# Substitutions in an antibody Fv directed at D-dopachrome decarboxylase

The starting design is an antibody Fv modelled against a largely helical patch of D-dopachrome decarboxylase from Neoheterodontei. All structures and binding changes described here are computational predictions, not experimental observations.

Target sequence: MPLCFIYTNLKSECFGEDFEENFISCLADTLSKPKDRITVILNAGSRMTYAGEKQDGVLCQIHSIGVFDQERNPDYFHKLCSWLSAETKLEPSRITLQFIDLPAHMVKKGL

Starting design: VH: EVQLVESGGGLVQPGGSLRLSCAASGFKFSLYEMHWVRQAPGKGLEWVAGIRLFLNKTYYADSVKGRFTISADTSKNTAYLQMNSLRAEDTAVYYCARYDFASPTESAYWGQGTLVTVSS VL: DIQMTQSPSSLSASVGDRVTITCRASQDIRSRLAWYQQKPGKAPKLLISWADRLQSGVPSRFSGSGSGTDFTLTISSLQPEDFATYYCQQDYSYPWTFGQGTKVEIK

Modelled complex:
Amino acid sequence: MPLCFIYTNLKSECFGEDFEENFISCLADTLSKPKDRITVILNAGSRMTYAGEKQDGVLCQIHSIGVFDQERNPDYFHKLCSWLSAETKLEPSRITLQFIDLPAHMVKKGL
Amino acid sequence: EVQLVESGGGLVQPGGSLRLSCAASGFKFSLYEMHWVRQAPGKGLEWVAGIRLFLNKTYYADSVKGRFTISADTSKNTAYLQMNSLRAEDTAVYYCARYDFASPTESAYWGQGTLVTVSS
Amino acid sequence: DIQMTQSPSSLSASVGDRVTITCRASQDIRSRLAWYQQKPGKAPKLLISWADRLQSGVPSRFSGSGSGTDFTLTISSLQPEDFATYYCQQDYSYPWTFGQGTKVEIK
Repeated sequence: MPLCFIYTNLKSECFGEDFEENFISCLADTLSKPKDRITVILNAGSRMTYAGEKQDGVLCQIHSIGVFDQERNPDYFHKLCSWLSAETKLEPSRITLQFIDLPAHMVKKGL
Repeated sequence: EVQLVESGGGLVQPGGSLRLSCAASGFKFSLYEMHWVRQAPGKGLEWVAGIRLFLNKTYYADSVKGRFTISADTSKNTAYLQMNSLRAEDTAVYYCARYDFASPTESAYWGQGTLVTVSS
Repeated sequence: DIQMTQSPSSLSASVGDRVTITCRASQDIRSRLAWYQQKPGKAPKLLISWADRLQSGVPSRFSGSGSGTDFTLTISSLQPEDFATYYCQQDYSYPWTFGQGTKVEIK
């Protein structure tokens, strides 16, 4: 069950109405997970200092079961960074991706 | 090593069709954007079409919208440009290019181009 | 559409000269600007992306600057292999657009 948190000081107006739905599609393809198992939460307009500076930035945290490892992560970073850079118009150096691997017993969707 | 090889150019009559191919190697095709850019003889560069492979979204210049279709086959690492209802003003060298916003110092690679001539 | 206007359309220079080419966007494109070099019969070669990011393998005599609407490509000491046509290009929004080109010729 992938869960994605996006924190940014970019304002909500910088993101199209379909941003979350489009990013879910990107994540589903990237992680090989069903779309209906993915949640994206966009926290736009956050008060933040990025890398010690008051410049625009994006922090994207992705929690998922059994997809993150040293061999696969570089391709994930590349694809997701390219996607976010294209959508936010920020240089890649302004985008941070964090991957959090979860044991299966630590995550459950209610019935 | 990144390589892009265009093919499928040639001479065609107005109203005809051609399909251009861009065979890619040296990178994982699905992670990138693929674009077509053309240059009429003695003229500047004109962007024609693009595909964001990671989003399966396509984009077109107004001059070709409705006549040209960009597509890709990720199993063959190949992008295509289907050109229908060709006109004399479509005569150009057609380049394919790979764009990578995640690599600011290696953000674009271009093929060597294929010539399309539209004349009676 | 975003129109890209280069200046000058052509220039003549000698080896060792400092050459400056400008590019103006019809609206704010932040730093989403690239510079290309093209020699006759060859594909365009990317020199600069993100307005000022030198591409791998491109000589350090090339530099870019600017943001918003006004951008500059500088060649600090012109070399014989630098005689070519230069294009700016925005990738801020579709359709992507190029400037009309600047031809740099030997004096």

Binder residues are labelled HC (heavy chain) or LC (light chain) and numbered sequentially along each chain, without an antibody numbering scheme.

The HC lies along the target helix spanning D75 to T88. In CDR-H1, HC K28 forms a salt bridge with target D75, HC L31 rests against target D75, H78 and K79, and HC Y32 meets target H78. In CDR-H2, HC R52 pairs with target E87, while HC F54 and L55 contact target W83. CDR-H3 runs from a hydrogen bond between HC D100 and target H78 to a contact between HC P104 and target P92. LC W50, R53 and Y92 cover the adjoining target segment, K89 to P92.

Each design is compared with its parent, the best design up to that point.

## 1. HC K28->T and LC R32->W

For HC K28->T combined with LC R32->W, the prediction is that binding worsens greatly. In the parent, HC K28 pairs with target D75, and LC R32 in CDR-L1 only grazes target K89. The variant cannot be placed reliably on the target, so its contacts are unknown. Threonine cannot keep the salt bridge, and tryptophan replaces another positive charge with a bulky ring. Either could be responsible, and neither is kept.

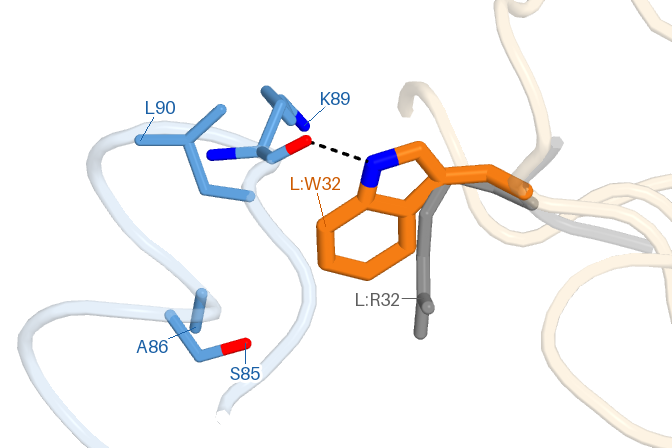
LC R32->W is shown with the old side chain in gray, the new one in orange, and target S85, A86, K89 and L90 in blue. Throughout, dashed lines are the polar contacts of just the one model drawn; the description keeps to bonds found in a majority of the models.

## 2. HC A102->G, LC R30->K and LC Y92->F

Together, HC A102->G, LC R30->K and LC Y92->F are predicted to disfavor complex formation. HC A102 in CDR-H3 sits against target H78, C81 and S82. LC R30 is peripheral, and LC Y92 in CDR-L3 engages target K89 through packing and a backbone hydrogen bond. No dependable structure emerges for the variant complex. Glycine may leave a gap and loosen the loop, although its effect cannot be separated from the two conservative LC substitutions.

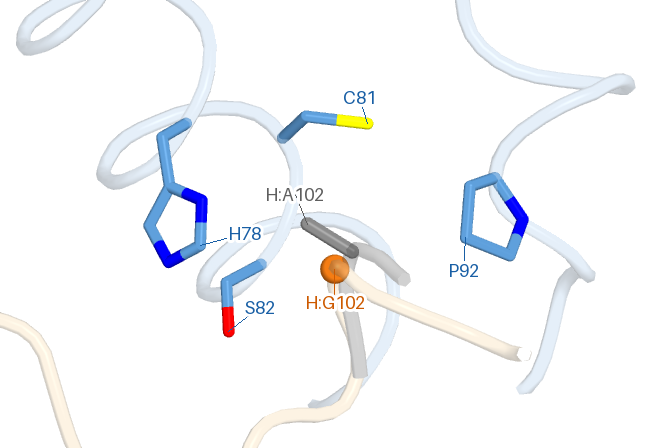
HC A102->G is shown with target H78, C81, S82 and P92.

## 3. HC F54->M

Introduced alone, HC F54->M is a setback for predicted binding. The parent's CDR-H2 phenyl ring lies against target K79 and W83, whereas the variant's position on the target is uncertain. A flat, rigid ring plausibly suits the lysine's hydrocarbon stem and the neighboring indole better than a flexible methionine does.

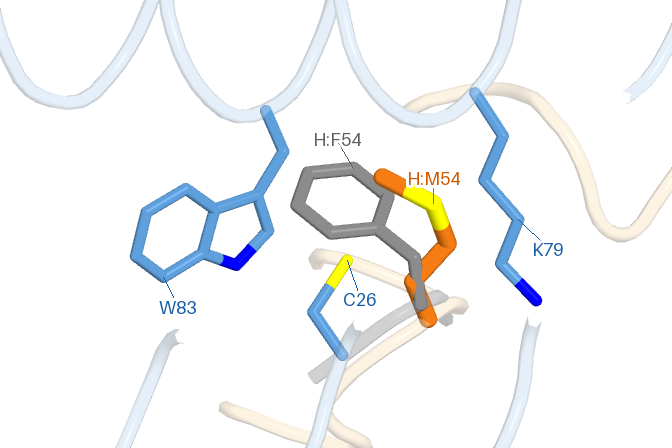
HC F54->M is shown with target C26, K79 and W83.

## 4. HC L31->A and HC F54->Y

The variant carrying HC L31->A and HC F54->Y underperforms the parent in modelled binding. Its binding mode is unresolved, so any explanation rests on the old contacts. Alanine probably cannot span target D75, H78 and K79 as leucine does, while tyrosine brings a hydroxyl to the ring beside target K79 and W83. Either lost packing or an unsatisfied polar group could account for the decline.

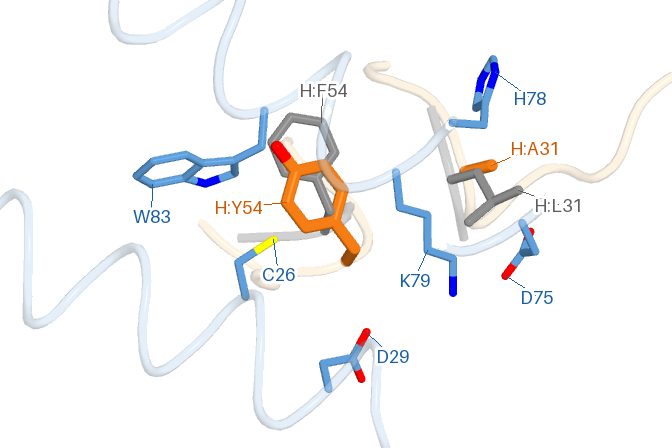
HC F54->Y and HC L31->A are shown with target C26, D29, D75, H78, K79 and W83.

## 5. HC F101->G

HC F101->G counts as a predicted loss for binding. In the parent, this CDR-H3 phenylalanine covers target A86. The variant yields no trustworthy arrangement with the target, but removing the side chain presumably uncovers that alanine and makes the loop more flexible. The starting design remains the parent.

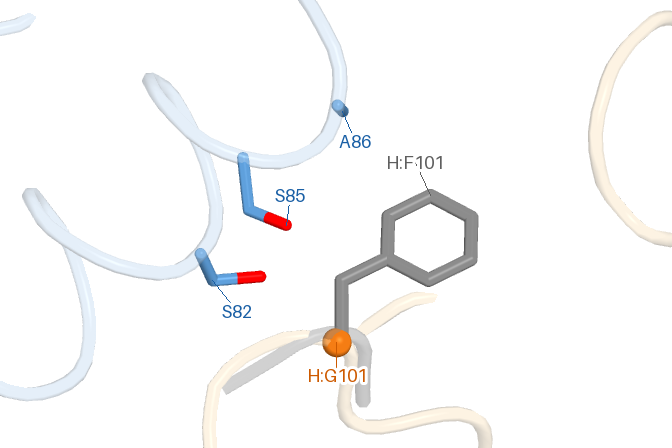
HC F101->G is shown with target S82, S85 and A86.

## 6. HC F54->W and HC F101->D

With HC F54->W and HC F101->D, computed binding improves. HC W54 keeps the contact with target K79 but not W83. HC D101 reaches target S82 and S85 as well as A86, suggesting that a compact side chain fits this stretch of small residues. Elsewhere, LC R32 gains a hydrogen bond to the backbone of target S85, and HC L55 loses contact with target W83. Neither substitution can be credited alone, and both pass into the new parent.

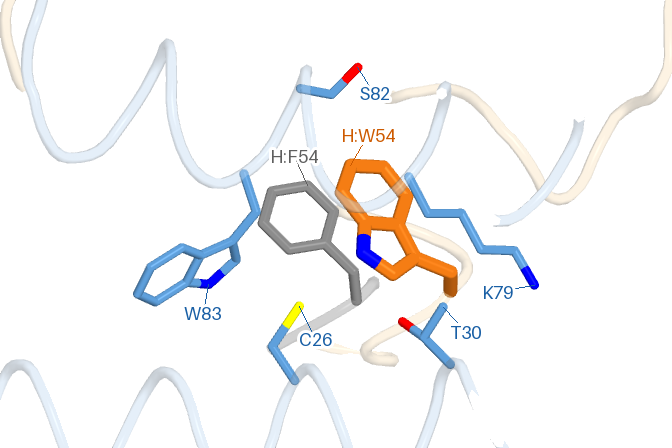
HC F54->W is shown with target C26, T30, K79, S82 and W83.

## 7. HC L55->M

HC L55->M is expected to favor complex formation strongly. The parent's CDR-H2 leucine touches target C26 and D29, whereas methionine lies against target S25, C26 and W83. Its neighbor HC W54 also gains a hydrogen bond to target T30. The longer, more flexible side chain probably lets the loop recover target W83 while settling against the adjacent surface. This design becomes the parent.

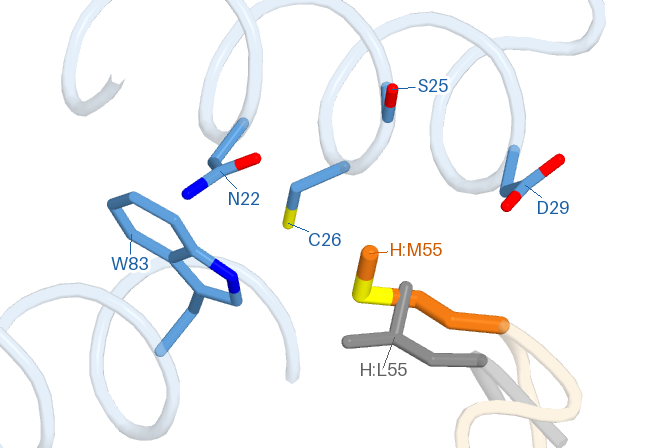
HC L55->M is shown with target N22, S25, C26, D29 and W83.

## 8. HC K28->T and HC W54->F

Introduced together, HC K28->T and HC W54->F are a major setback for predicted binding. The complex cannot be modelled with confidence, but the new side chains can form neither the salt bridge to target D75 nor the hydrogen bond to target T30. HC K28->T also accompanies the large decline in design 1, which casts suspicion on the lost charge pair without isolating it.

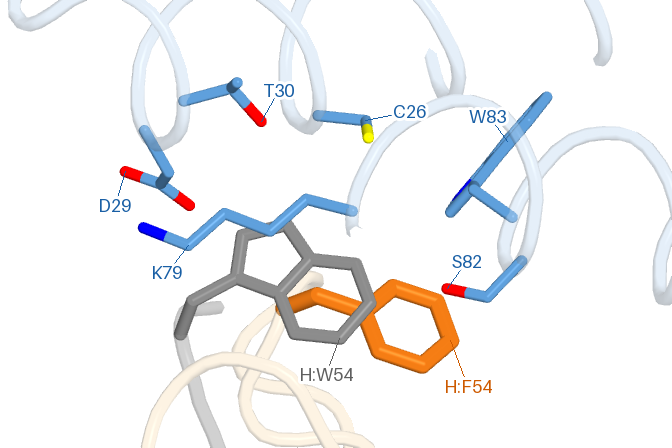
HC W54->F is shown with target C26, T30, K79 and W83, with the variant overlaid on the parent's pose.

## 9. HC D100->S and LC W50->R

The variant with HC D100->S and LC W50->R falls far below the parent in modelled binding. In the parent, HC D100 hydrogen-bonds to target H78, and LC W50 in CDR-L2 spreads across target K89, L90, E91 and P92. The new contacts are undetermined. Serine may be too short to reach the histidine, and arginine replaces a broad aromatic face with a positive charge near a target lysine.

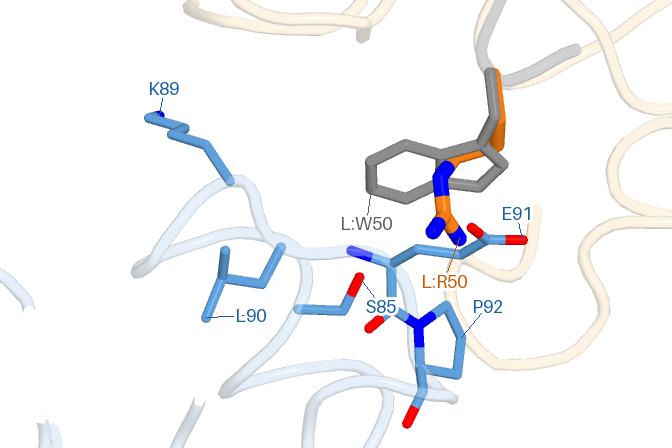
LC W50->R is shown with target S85, K89, L90, E91 and P92, with the variant overlaid on the parent's pose.

## 10. HC Y32->F, HC M55->Y and LC Y92->Q

The combination of HC Y32->F, HC M55->Y and LC Y92->Q rates as a heavy predicted loss for binding. It removes a hydroxyl from the ring beside target H78, puts a rigid ring where methionine fits against target S25, C26 and W83, and takes an aromatic side chain away from target K89. Crowding and lost packing are both plausible, but without a reliable model of the complex the cause stays open.

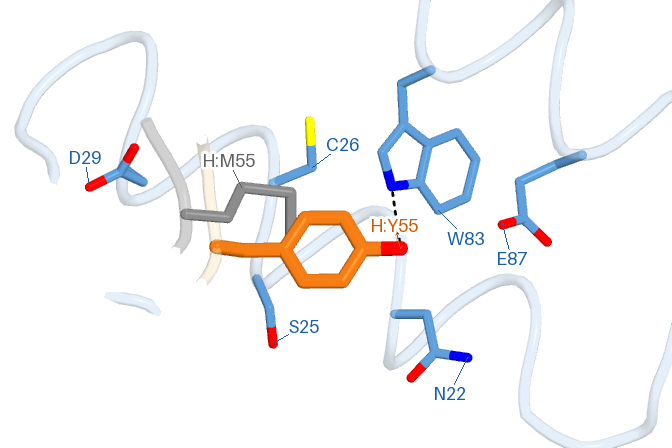
HC M55->Y is shown with target N22, S25, C26, D29, W83 and E87.

## 11. HC L31->Y, HC M55->Y and LC R32->W

When HC L31->Y, HC M55->Y and LC R32->W are combined, computed binding worsens sharply. In the parent, LC R32 hydrogen-bonds to target S85, including its backbone, and leans on target K89. Tryptophan is unlikely to reproduce that network. The two tyrosines may also overfill the sites beside target H78 and W83, although no credible placement of the variant is available to confirm this.

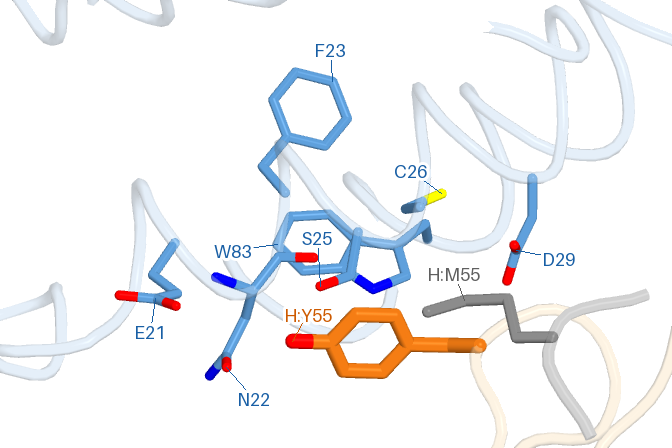
HC M55->Y is shown with target E21, N22, F23, S25, C26, D29 and W83.

## 12. HC D101->T and HC S103->Y

HC D101->T with HC S103->Y is predicted to disfavor complex formation strongly. HC T101 retains target A86 but gives up S82 and S85. HC Y103 rests on target P92, whereas the serine only brushes target H78. Contacts also disappear between HC Y32 and target H78, HC R52 and target W83, and HC W54 and target T30. These scattered losses suggest that the altered CDR-H3 unseats the other HC loops. Design 7 remains the parent.

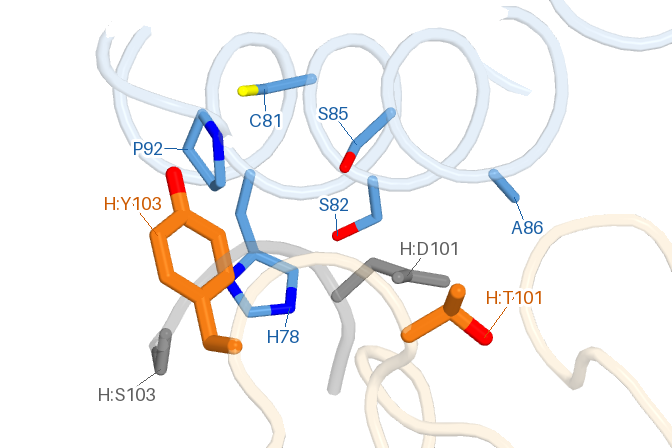
HC D101->T and HC S103->Y are shown with target H78, C81, S82, S85, A86 and P92.

## 13. HC W54->F, HC D101->L and LC R53->H

Introduced as a set, HC W54->F, HC D101->L and LC R53->H are an improvement for predicted binding. HC F54 lies against target S82, W83 and A86, in place of tryptophan's contacts with target T30 and K79. HC L101 keeps target S82 and A86 but not S85, and HC A102 regains target C81.

LC H53 only skims target E91, with which arginine forms a salt bridge. HC R52 loses target W83 and its salt bridge to target E87, and HC M55 leaves target S25. Better nonpolar packing along the helix may outweigh these losses, since exposed charge pairs compete with water. The individual contributions are unresolved, and all three substitutions enter the new parent.

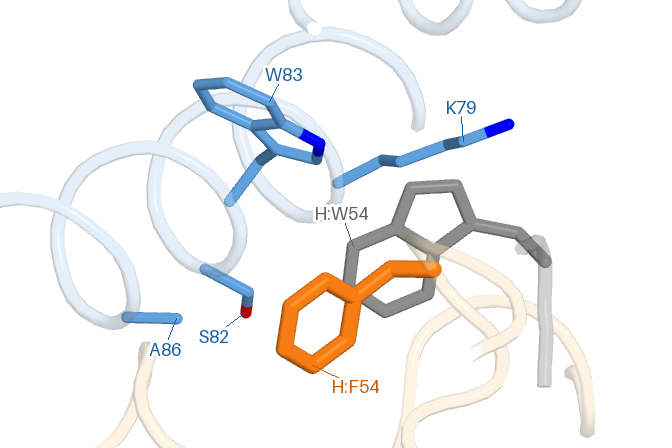
HC W54->F is shown with target K79, S82, W83 and A86, with the earlier binder overlaid on the variant's pose.

## 14. HC L101->M

The HC L101->M variant underperforms the parent in modelled binding. Both side chains contact target A86, but methionine exchanges target S82 for S85. Because both are hydrophobic, shape is the likelier explanation: compact leucine may sit more snugly between target S82 and A86, one helical turn apart.

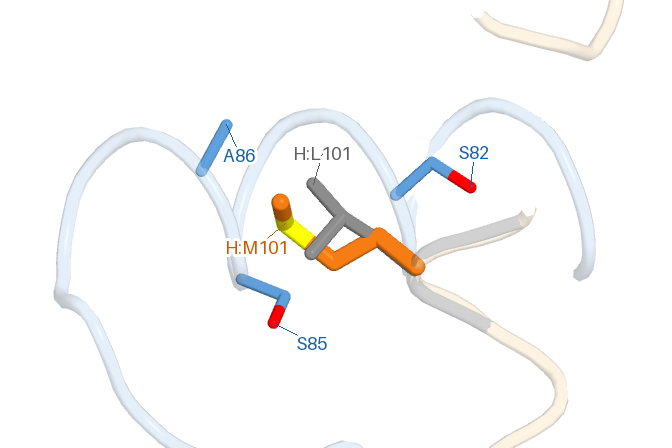
HC L101->M is shown with target S82, S85 and A86.

## 15. HC L101->F, HC A108->G and LC H53->K

HC L101->F, HC A108->G and LC H53->K amount to a large predicted loss for binding. HC F101 covers target S85 in addition to S82 and A86, LC K53 restores a salt bridge to target E91, and LC R30 gains a hydrogen bond to the backbone of target T88. HC position 108 makes no persistent target contact in either design. The contacts do not explain the decline, though glycine could loosen the base of CDR-H3.

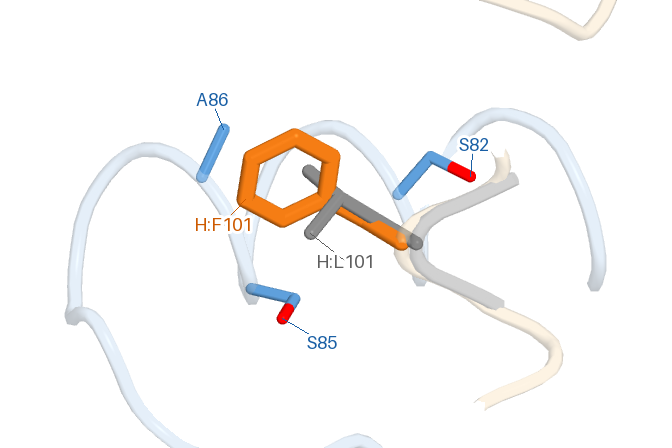
HC L101->F is shown with target S82, S85 and A86.

## 16. HC M55->Q

With HC M55->Q, predicted binding holds at about the parent's level. Methionine in this parent lies against target W83, A86 and E87. Glutamine keeps the contact with target W83 and hydrogen-bonds to target E87, which may offset the reduced packing. Reach and flexibility appear to matter more here than hydrophobicity alone. The parent is retained.

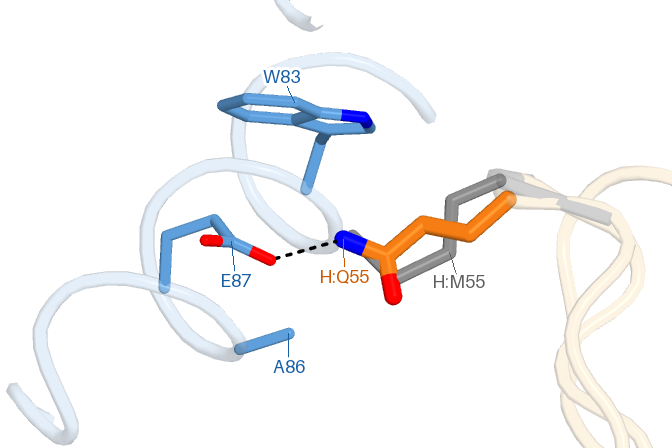
HC M55->Q is shown with target W83, A86 and E87.

## The final design and what the target favors

Design 13 is the best overall, with a confidently modelled interface and far better predicted binding than the starting design. It carries HC L55->M, HC F101->L and LC R53->H, with HC position 54 back at phenylalanine.

Final design: VH: EVQLVESGGGLVQPGGSLRLSCAASGFKFSLYEMHWVRQAPGKGLEWVAGIRLFMNKTYYADSVKGRFTISADTSKNTAYLQMNSLRAEDTAVYYCARYDLASPTESAYWGQGTLVTVSS VL: DIQMTQSPSSLSASVGDRVTITCRASQDIRSRLAWYQQKPGKAPKLLISWADHLQSGVPSRFSGSGSGTDFTLTISSLQPEDFATYYCQQDYSYPWTFGQGTKVEIK

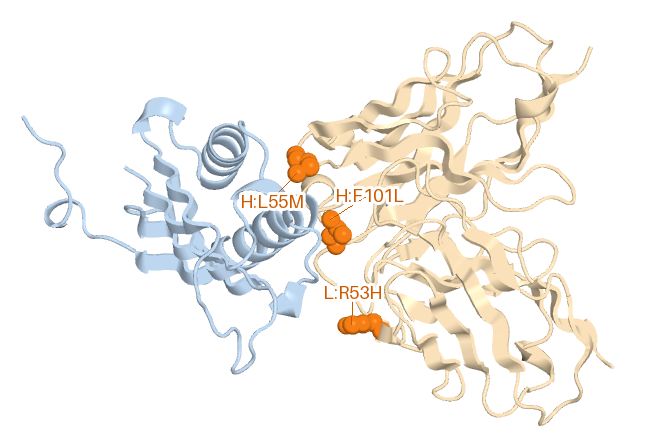
The whole final complex is shown with the target in pale blue, the binder in pale orange and the side chains that differ from the start as orange spheres.

The predictions favor a binder that fits closely over target S82, W83 and A86. That means an aromatic ring at HC 54, either phenylalanine or tryptophan depending on its neighbors, and a long, flexible side chain at HC 55, either methionine or glutamine. At HC 101 they favor a medium-sized side chain: leucine and aspartate each appear in improved designs. Single substitutions argue against methionine at HC 54 and against glycine or methionine at HC 101.

Around this center, the favored designs keep a positive HC K28 against target D75, and aliphatic HC L31, aromatic HC Y32, acidic HC D100 and small HC A102 around target H78. HC P104 and the aromatic LC W50 and Y92 cover target K89 to P92. Support for these positions is less direct, as it comes from contacts and combined substitutions.

With the same caution, the predictions disfavor new glycines in CDR-H3, tyrosine at HC 31, 55 or 103, and tryptophan at LC 32. The salt bridges to target E87 and E91 appear dispensable, and added contacts do not by themselves improve predicted binding. Side chains shaped to the target helix appear to matter more.